Target, a PemK/MazF family toxin from a bacterial type II toxin-antitoxin system: MPIREHPPQGSIVCVDYSTGFQKPEMVKTRLAIVLSPKMTSRPHLCTIVPLSLTAPSNPMPFNKLISIPFQLPQSWGQHERWIKGDMINAVGFHRINLLRLGKNKAGKRIYQYQALPDSLFKIVRQCALHGIGLSILTKHL
Starting binder, a 92-residue minibinder: DDDDDDDDDDDDDDEELDAFLEDAIMRAMILTVYVYSAFQMSDNEDYRERGREARKEAIEALEKEVKNRDDAEVLDVIADFADAMEEIVEAQ

Predicted structure:
Amino acid sequence: MPIREHPPQGSIVCVDYSTGFQKPEMVKTRLAIVLSPKMTSRPHLCTIVPLSLTAPSNPMPFNKLISIPFQLPQSWGQHERWIKGDMINAVGFHRINLLRLGKNKAGKRIYQYQALPDSLFKIVRQCALHGIGLSILTKHL
Amino acid sequence: DDDDDDDDDDDDDDEELDAFLEDAIMRAMILTVYVYSAFQMSDNEDYRERGREARKEAIEALEKEVKNRDDAEVLDVIADFADAMEEIVEAQ
């Protein structure tokens, strides 16, 4: 069920690349880190950095292995994932789903809203800067 | 009356500046993604001129977002962004 509101900056969501994307772009459904905050000038858009279980054959400065430090749904159970900072994208809310953790005692769905700790989110920002030709800006983080 | 609400917090200029720099860098990333998208939509008949226009627009947009901040670190972010945009355009 696609989101209607911008997710928290630094949180993890599921992005559906299955329509309109083709290799070497990201394809299928992937976990992604929310890079952008909510911005009134950009309604219904979210800038994300995807994650991959697959180690790159030639790791670059925009690739880093991280361990997600909070609960994920069982279907996404492996917490170690590679940041793919070169695959940054602005996607519409229709492609984004929150990660469902289950239901509370009142029967309401529980979603993962936690943001990465600042130290991990800094790594994500560094990977993104390297991935889009802004390596010089990493010294300003 | 009661002084329990005494707040000895001094504004920390370094903390405010750090938050501003983080926001500026995030906006630079968003603008760069937009520049790449604009190149992909080009029919390439005047590719060199489009590159100069996109770079100029991105630099102006970042300067507008940071407004009249003249802190040395803010000016350095703008200068480094402009250098990076020049390299990106020349690589296309």
């Amino acid at each position: 069920m696609p989101i209607r509101e911008h997710p928290p900056q630094g949180s993890i969501v599921c992005v559906d690349y299955s329509t309109g994307f083709q290799k070497p772009e990201m394809v299928k459904t992937r976990l992604a880190i929310v890079l952008s905050p909510k911005m009134t000038s950009r309604p219904h858009l979210c800038t994300i950095v995807p994650l991959s279980l697959t180690a790159p054959s030639n790791p670059m400065p925009f690739n880093k292995l991280i361990s997600i430090p909070f609960q994920l749904p069982q279907s996404w159970g492996q917490h170690e994932r590679w940041i793919k900072g070169d695959m940054i994208n602005a996607v519409g809310f229709h492609r984004i789903n929150l990660l469902r953790l289950g239901k509370n005692k009142a029967g309401k769905r529980i979603y993962q809203y936690q943001a990465l700790p600042d130290s991990l989110f800094k790594i994500v920002r560094q990977c993104a800067l390297h991935g889009i030709g802004l390596s010089i800006l990493t010294k300003h983080l | 009356d009661d002084d329990d609400d005494d707040d000895d917090d001094d504004d920390d200029d370094d903390e405010e500046l750090d938050a501003f720099l983080e926001d500026a860098i995030m906006r630079a990333m968003i603008l760069t993604v937009y520049v790449y998208s604009a190149f992909q939509m080009s029919d390439n008949e005047d590719y060199r001129e489009r590159g100069r226009e996109a770079r100029k627009e991105a630099i102006e947009a970042l300067e507008k977002e940071v407004k009249n901040r003249d802190d040395a670190e803010v000016l350095d972010v703008i200068a480094d962004f402009a250098d990076a945009m020049e390299e990106i355009v020349e690589a296309q």

The site on the target combines a greasy helical surface near the C-terminus (Ala128, Leu129, Ile132, Ile136, Leu137) with a polar, partly charged rim: Arg42, Arg125, Lys139 and His140. Loops around Leu35 to Met39 and Asp86 to Ile88 complete it, along with strand residues such as Leu45 and Ala90. The starting binder meets this surface with two helices. On helix 1, its Glu22 forms a salt bridge with the target's Arg125, Ile25 and Met29 lie against the greasy patch, and Tyr36 hydrogen-bonds to the backbone of Ile132. On helix 3, Asp80 pairs with Lys139 and Phe81 rests on Leu134. Every structure and every binding effect described here is calculated, not measured.

The first round makes one replacement on helix 1, Ser37 to Gln. Basically, Ser37 to Gln pushes predicted binding upward, and it is carried forward. Ser37 has no steady contact with the target, whereas Gln37 lightly touches the target's Asn89 and Ala90. Nearby, the binder's Met26 trades contact with Ser36 for contact with Leu35. A likely reason is reach: the longer polar side chain gets to a part of the surface that serine leaves empty.

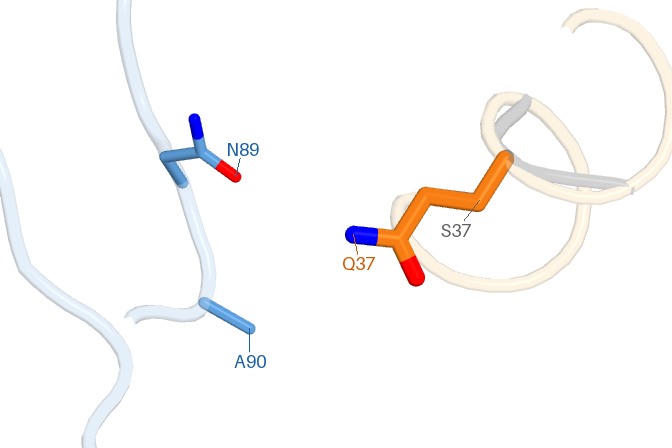
Close-up of Ser37 to Gln, with the old side chain in gray, the new one in orange, and the target's Asn89 and Ala90 in blue. Throughout, dashed lines are the polar contacts of just the one model drawn; a bond that most other predictions lack is treated as absent in the text.

The next round turns to the neighboring position with Tyr36 to Gln. My guess is that Tyr36 to Gln weakens binding, and the predicted loss is large, so the working design stays as it was. The contacts do not explain this. Gln36 still hydrogen-bonds to the backbone of the target's Ile132 and still lies against that residue, just as Tyr36 does. What it lacks is the aromatic ring, which may matter in ways the contacts do not show.

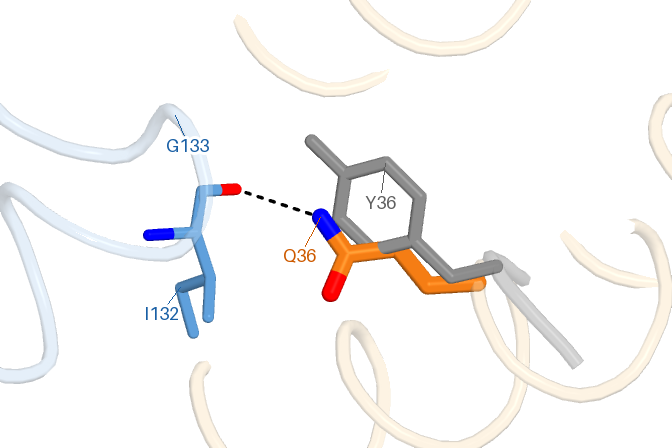
Close-up of Tyr36 to Gln beside the target's Ile132 and Gly133.

The same position is tried again with Tyr36 to Arg. When Tyr36 to Arg is introduced into the working design, predicted binding to the target is greatly weakened, and the replacement is dropped. Arg36 keeps its contact with the target's Ile132 but loses the hydrogen bond to that residue's backbone, while the binder's Gln37 settles more firmly on Ala90. Exchanging an aromatic ring for a charged chain is a plausible cause.

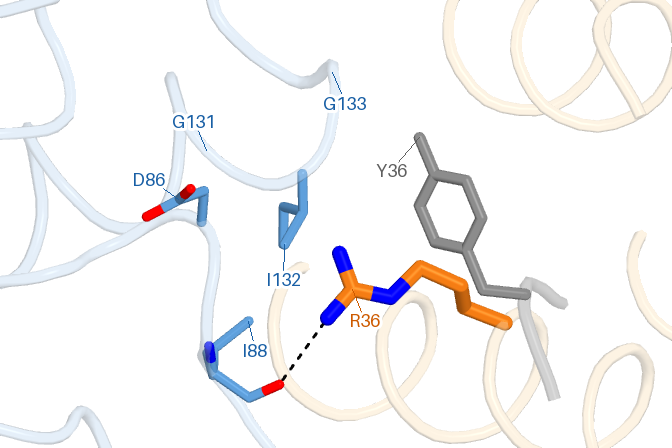
Close-up of Tyr36 to Arg near the target's Asp86, Ile88, Gly131, Ile132 and Gly133.

Three replacements come together in this round: Arg27 to Tyr and Ala28 to Glu on helix 1, and Asp76 to Glu on helix 3. It seems that this trio, when placed in the working design, is strongly unfavorable to predicted binding, and it is set aside. Beforehand, Arg27 grazes the target's Met39, Ala28 grazes Leu134 and Leu137, and Asp76 grazes His140. Afterward, the model cannot place any of the three new side chains reliably. A charged glutamate facing two leucines is one suspect, but the trio does not isolate it.

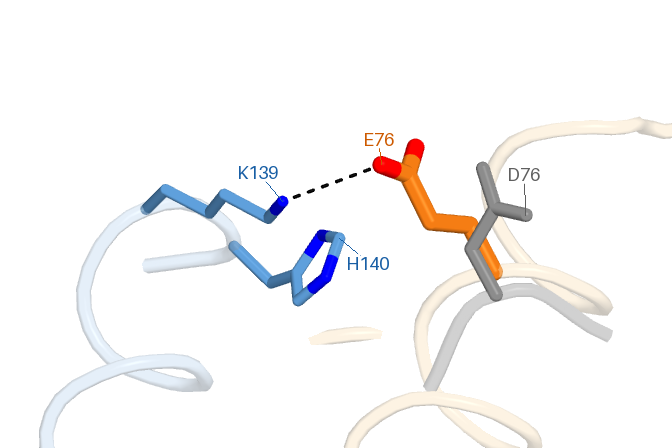
Close-up of Asp76 to Glu, one of the three replacements, near the target's Lys139 and His140.

Asp76 to Glu is now made alone. For the binder in complex with the target, the Asp76 to Glu variant is predicted to be an affinity-neutral change, and the working design is kept. Both side chains make the same light contact with the target's His140, and the binder's Glu73 gains contact with that histidine. The acidic charge is preserved, which fits the small effect. It also suggests that the previous trio's loss needs Arg27 to Tyr, Ala28 to Glu, or the combination.

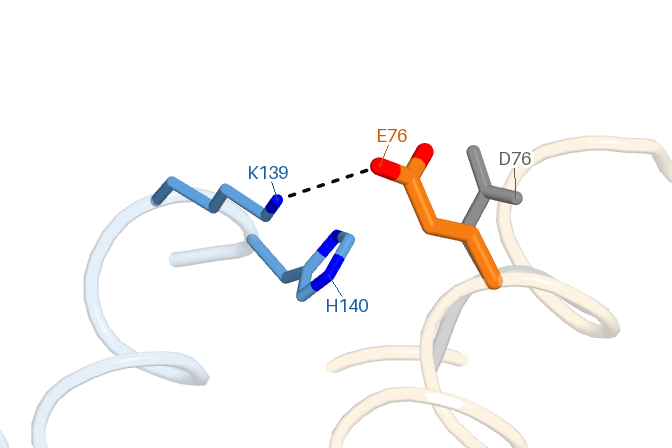
Close-up of Asp76 to Glu, made alone, near the target's Lys139 and His140.

Further along helix 3, the replacement is Phe81 to Asp. Basically, Phe81 to Asp pushes predicted binding sharply downward, and it is rejected. Phe81 rests on the target's Leu134, a greasy partner for a greasy ring. Asp81 is small and charged, and the model finds no dependable position for it. The probable reason is that a negative charge has little to gain beside leucine.

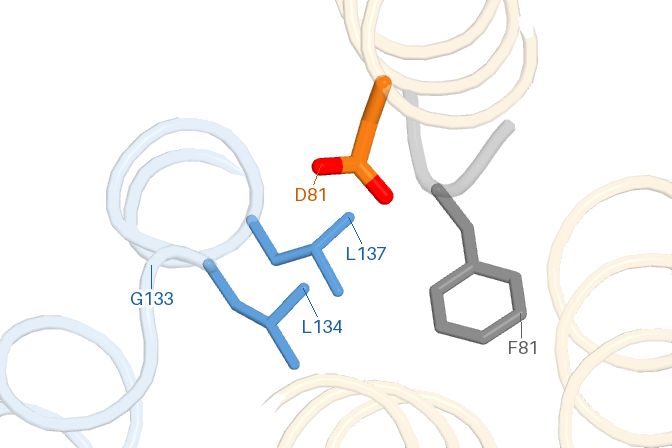
Close-up of Phe81 to Asp, with the variant laid onto the earlier design's pose, near the target's Gly133, Leu134 and Leu137.

Attention returns to helix 1 with Tyr36 to Val. My guess is that Tyr36 to Val weakens binding, again with a large predicted loss, and the tyrosine stays. The valine touches nothing on the target steadily, so both the hydrogen bond to the backbone of Ile132 and the packing against that residue disappear. Valine is probably too short, and it has no polar group in its side chain to replace the lost bond.

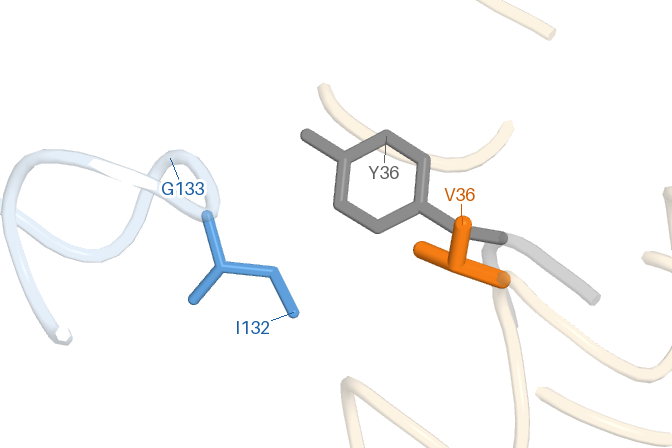
Close-up of Tyr36 to Val beside the target's Ile132 and Gly133.

Near the end of helix 3 comes Ile88 to Val, which removes a single carbon. When Ile88 to Val is introduced into the working design, predicted binding is greatly weakened, and the isoleucine is retained. Ile88 lies against the target's Gly133, while the model is unsure where Val88 sits. The smaller side chain may fill that spot less well, but one modest contact does not account for so large a drop.

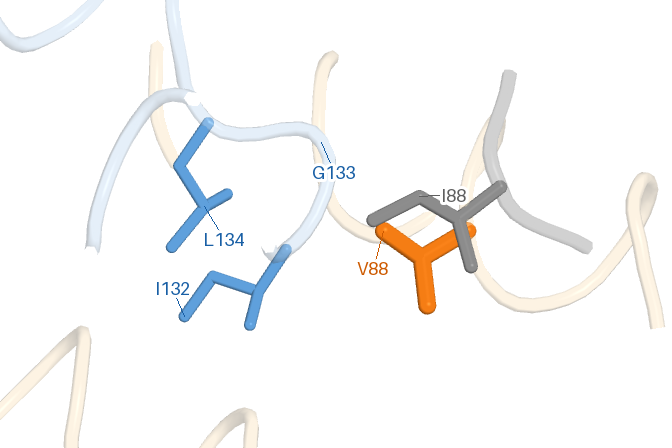
Close-up of Ile88 to Val near the target's Ile132, Gly133 and Leu134.

The following round combines Met29 to Tyr on helix 1 with Val77 to Gln and Ile88 to Phe on helix 3. It seems that this combination, when placed in the working design, is strongly unfavorable to predicted binding, and it is not adopted. Met29 sits at the heart of the greasy patch, touching the target's Leu35, Arg125, Ala128, Leu129 and Ile132. Val77 lies on His140, and Ile88 on Gly133. None of the new side chains is placed reliably. Tyrosine may be too bulky for the space methionine fills, though the three effects cannot be separated.

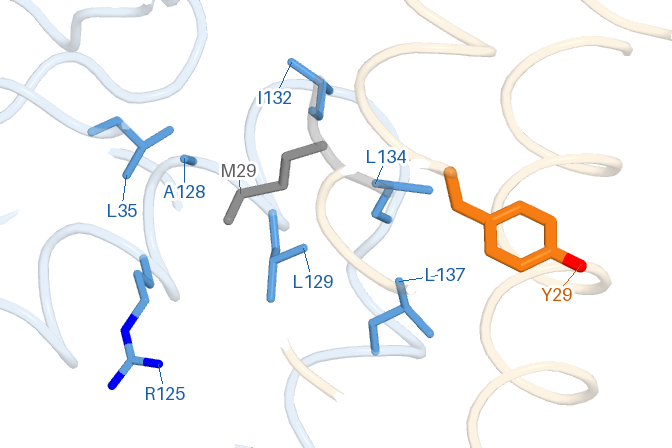
Close-up of Met29 to Tyr, with the variant laid onto the earlier design's pose, near the target's Leu35, Arg125, Ala128, Leu129, Ile132, Leu134 and Leu137.

Charges are rearranged next, with Glu22 to Arg, Asp80 to Glu and Phe81 to Lys. For the binder in complex with the target, this triple variant is predicted to be a strongly affinity-reducing change, and the working design stands. Glu22 has been paired with the target's Arg125, Asp80 with Lys139 and His140, and Phe81 with Leu134. All three new side chains lack a trustworthy position. Arg22 would set positive against positive, a likely penalty, but the losses cannot be divided among the three.

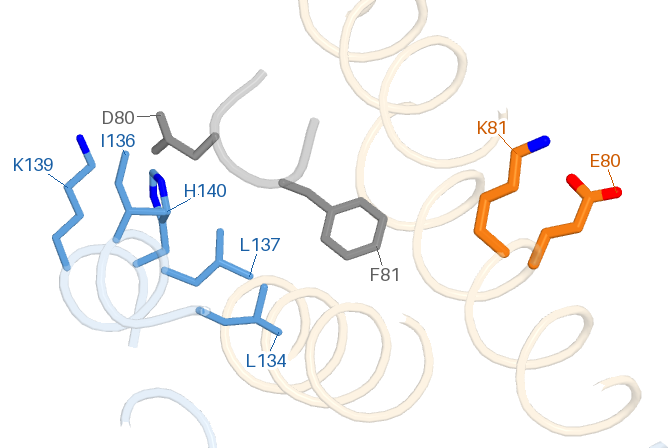
Close-up of Asp80 to Glu and Phe81 to Lys, with the variant laid onto the earlier design's pose, near the target's Leu134, Ile136, Leu137, Lys139 and His140.

This round joins Tyr36 to Arg with Glu73 to Lys and Asp76 to Ala. Basically, the three together push predicted binding sharply downward, and none is carried forward. Arg36 now hydrogen-bonds to the backbone of the target's Gly131 and still touches Ile132. Lys73, however, loses the hydrogen bond that Glu73 makes to His140, and the binder's Glu22 loses contact with Arg125. Tyr36 to Arg is already costly alone, so it may account for much of the drop.

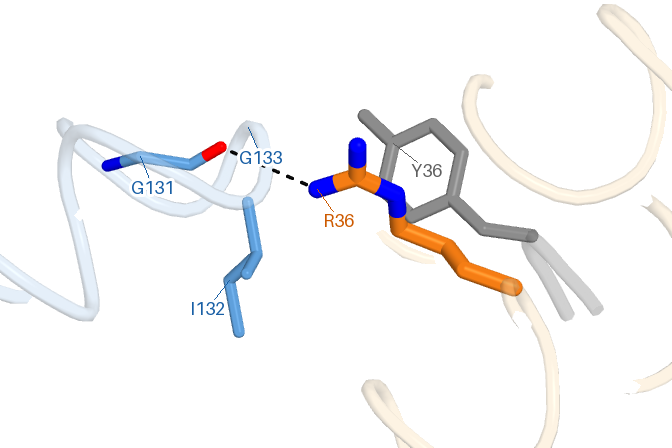
Close-up of Tyr36 to Arg, one of the three replacements, near the target's Gly131, Ile132 and Gly133.

Phe81 is revisited with a gentler replacement, Phe81 to Tyr. My guess is that Phe81 to Tyr leaves binding essentially unchanged, as predicted, and the phenylalanine remains. Both residues rest on the target's Leu134. Tyrosine keeps the aromatic ring and adds only a hydroxyl, which probably explains why it is tolerated where aspartate is not.

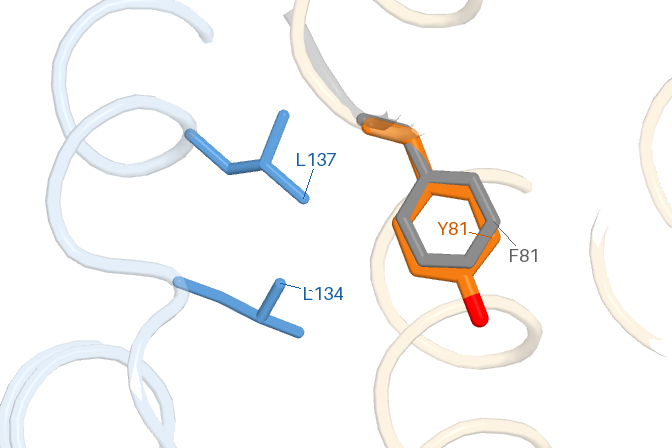
Close-up of Phe81 to Tyr near the target's Leu134 and Leu137.

Ile25 to Glu, Glu73 to Arg and Phe81 to His are introduced together. When this trio enters the working design, predicted binding is greatly weakened, and it is discarded. Ile25 lies against the target's Leu129, His140 and Leu141, Glu73 hydrogen-bonds to His140, and Phe81 covers Leu134. The model places none of the replacements with any certainty. Putting a charge at position 25, against two leucines, is a reasonable suspect, but not an isolated one.

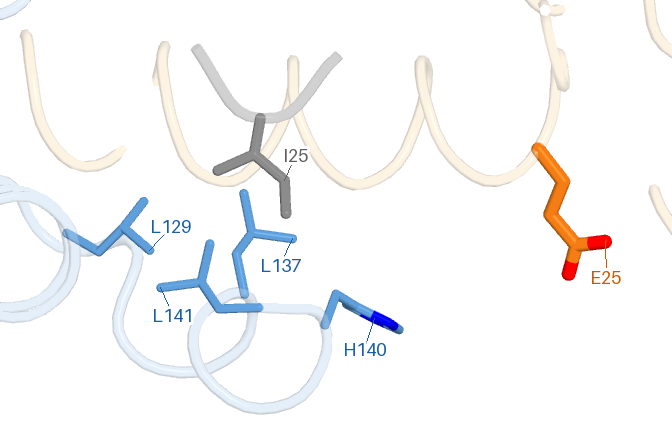
Close-up of Ile25 to Glu, with the variant laid onto the earlier design's pose, near the target's Leu129, Leu137, His140 and Leu141.

On helix 1, the replacement is now Met26 to Thr. It seems that Met26 to Thr, when placed in the working design, is favorable to predicted binding, and it is carried forward. Thr26 keeps methionine's contact with the target's Leu35 and adds a hydrogen bond to Arg125. Elsewhere, the binder's Ile30 reaches Thr47 and Glu73 packs against His140. The likely gain is polarity: threonine can bond to the arginine, while methionine offers it no such partner.

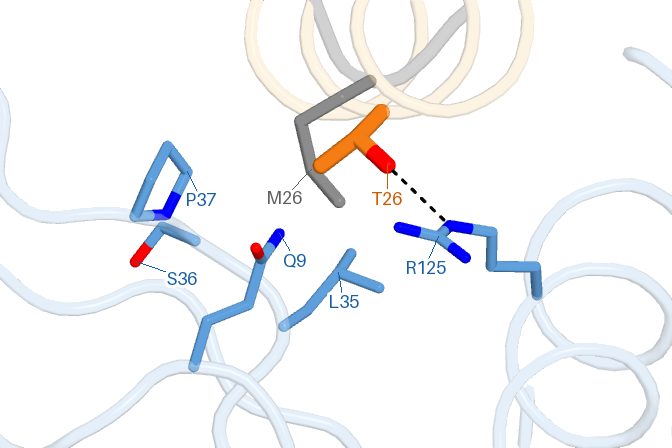
Close-up of Met26 to Thr near the target's Gln9, Leu35, Ser36, Pro37 and Arg125.

With Thr26 in place, Met29 to Ile, Tyr36 to Arg and Val77 to Gly are made together. For the binder in complex with the target, this triple variant is predicted to be an affinity-enhancing change, and all three are carried forward. The binder shifts on the target. Ile29 keeps the greasy contacts but leaves Arg125, Arg36 hydrogen-bonds to the backbone of Asp86 and Ile88, and Gly77 touches nothing steadily. The binder's Tyr34 now meets Leu45 and Ala90, and Gln37 hydrogen-bonds to Asn89. Thr26 loses Leu35, and Glu73 loses His140. Arg36 failed in earlier settings, so its new partners may depend on the shift, and no single replacement can take the credit.

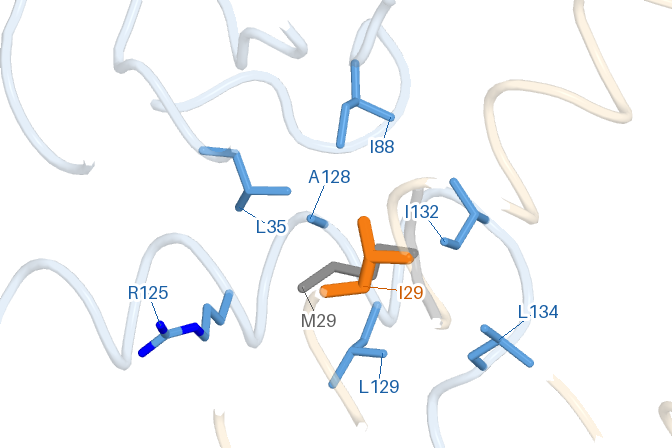
Close-up of Met29 to Ile, one of the three replacements, near the target's Leu35, Ile88, Arg125, Ala128, Leu129, Ile132 and Leu134.

Gly51 to Ala on helix 2 is combined with Ile88 to Thr and Glu90 to Ala on helix 3. Basically, the three together push predicted binding nowhere, and the working design is kept. In the shifted pose, neither Gly51 nor Ile88 touches the target steadily, and their replacements do not either. Ala90 gives up a salt bridge between Glu90 and the target's Arg42, while the binder's Arg55 gains a hydrogen bond to the backbone of Ile132. That gain may offset the loss.

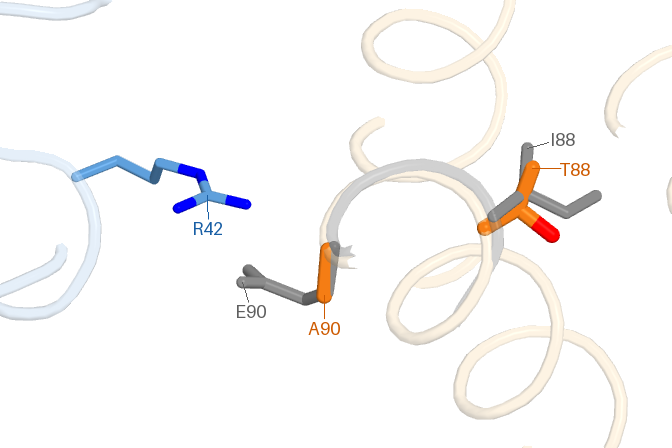
Close-up of Glu90 to Ala and Ile88 to Thr near the target's Arg42.

The best design overall is therefore the one carrying Gln37, Thr26, Ile29, Arg36 and Gly77, and its predicted binding is far better than that of the starting binder.

Final binder: DDDDDDDDDDDDDDEELDAFLEDAITRAIILTVYVRQAFQMSDNEDYRERGREARKEAIEALEKEVKNRDDAEVLDGIADFADAMEEIVEAQ

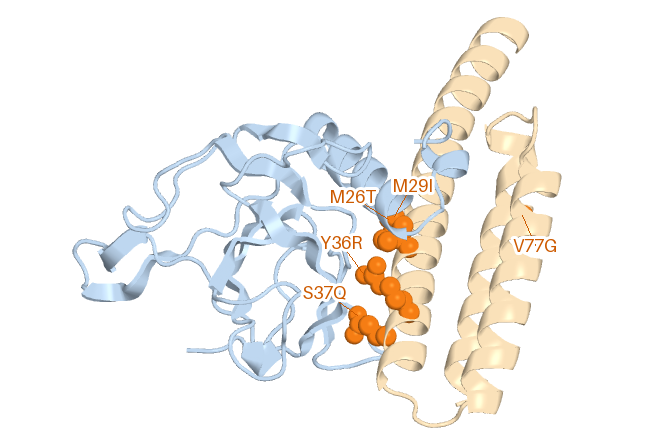
The whole final complex, with the target in pale blue, the binder in pale orange, and the side chains that differ from the start shown as orange spheres.

Taken together, the predictions favor a binder whose first helix carries most of the interface. Positions 25 and 29 call for medium-sized greasy side chains against the target's Leu129 and its neighbors; glutamate at 25 and tyrosine at 29 appear only in losing combinations, so the warning against them is provisional. Position 26 favors a small polar residue that can bond to Arg125, and position 37 a glutamine that reaches Asn89 and Ala90. An acidic residue at 22 suits Arg125, though reversing its charge was never tested alone. Position 36 depends on the pose: tyrosine outperforms glutamine, valine and arginine in the original placement, while arginine works in the shifted one alongside other changes. On helix 3, position 81 needs a phenylalanine or tyrosine over Leu134, and aspartate there is clearly to be avoided. Position 76 accepts either acid. Ile88 matters in the original pose, but threonine is tolerated there, in combination, after the shift. The broader lesson is to match grease with grease, answer the target's arginines with acidic or hydrogen-bonding groups, and test a rejected residue again once the pose has moved.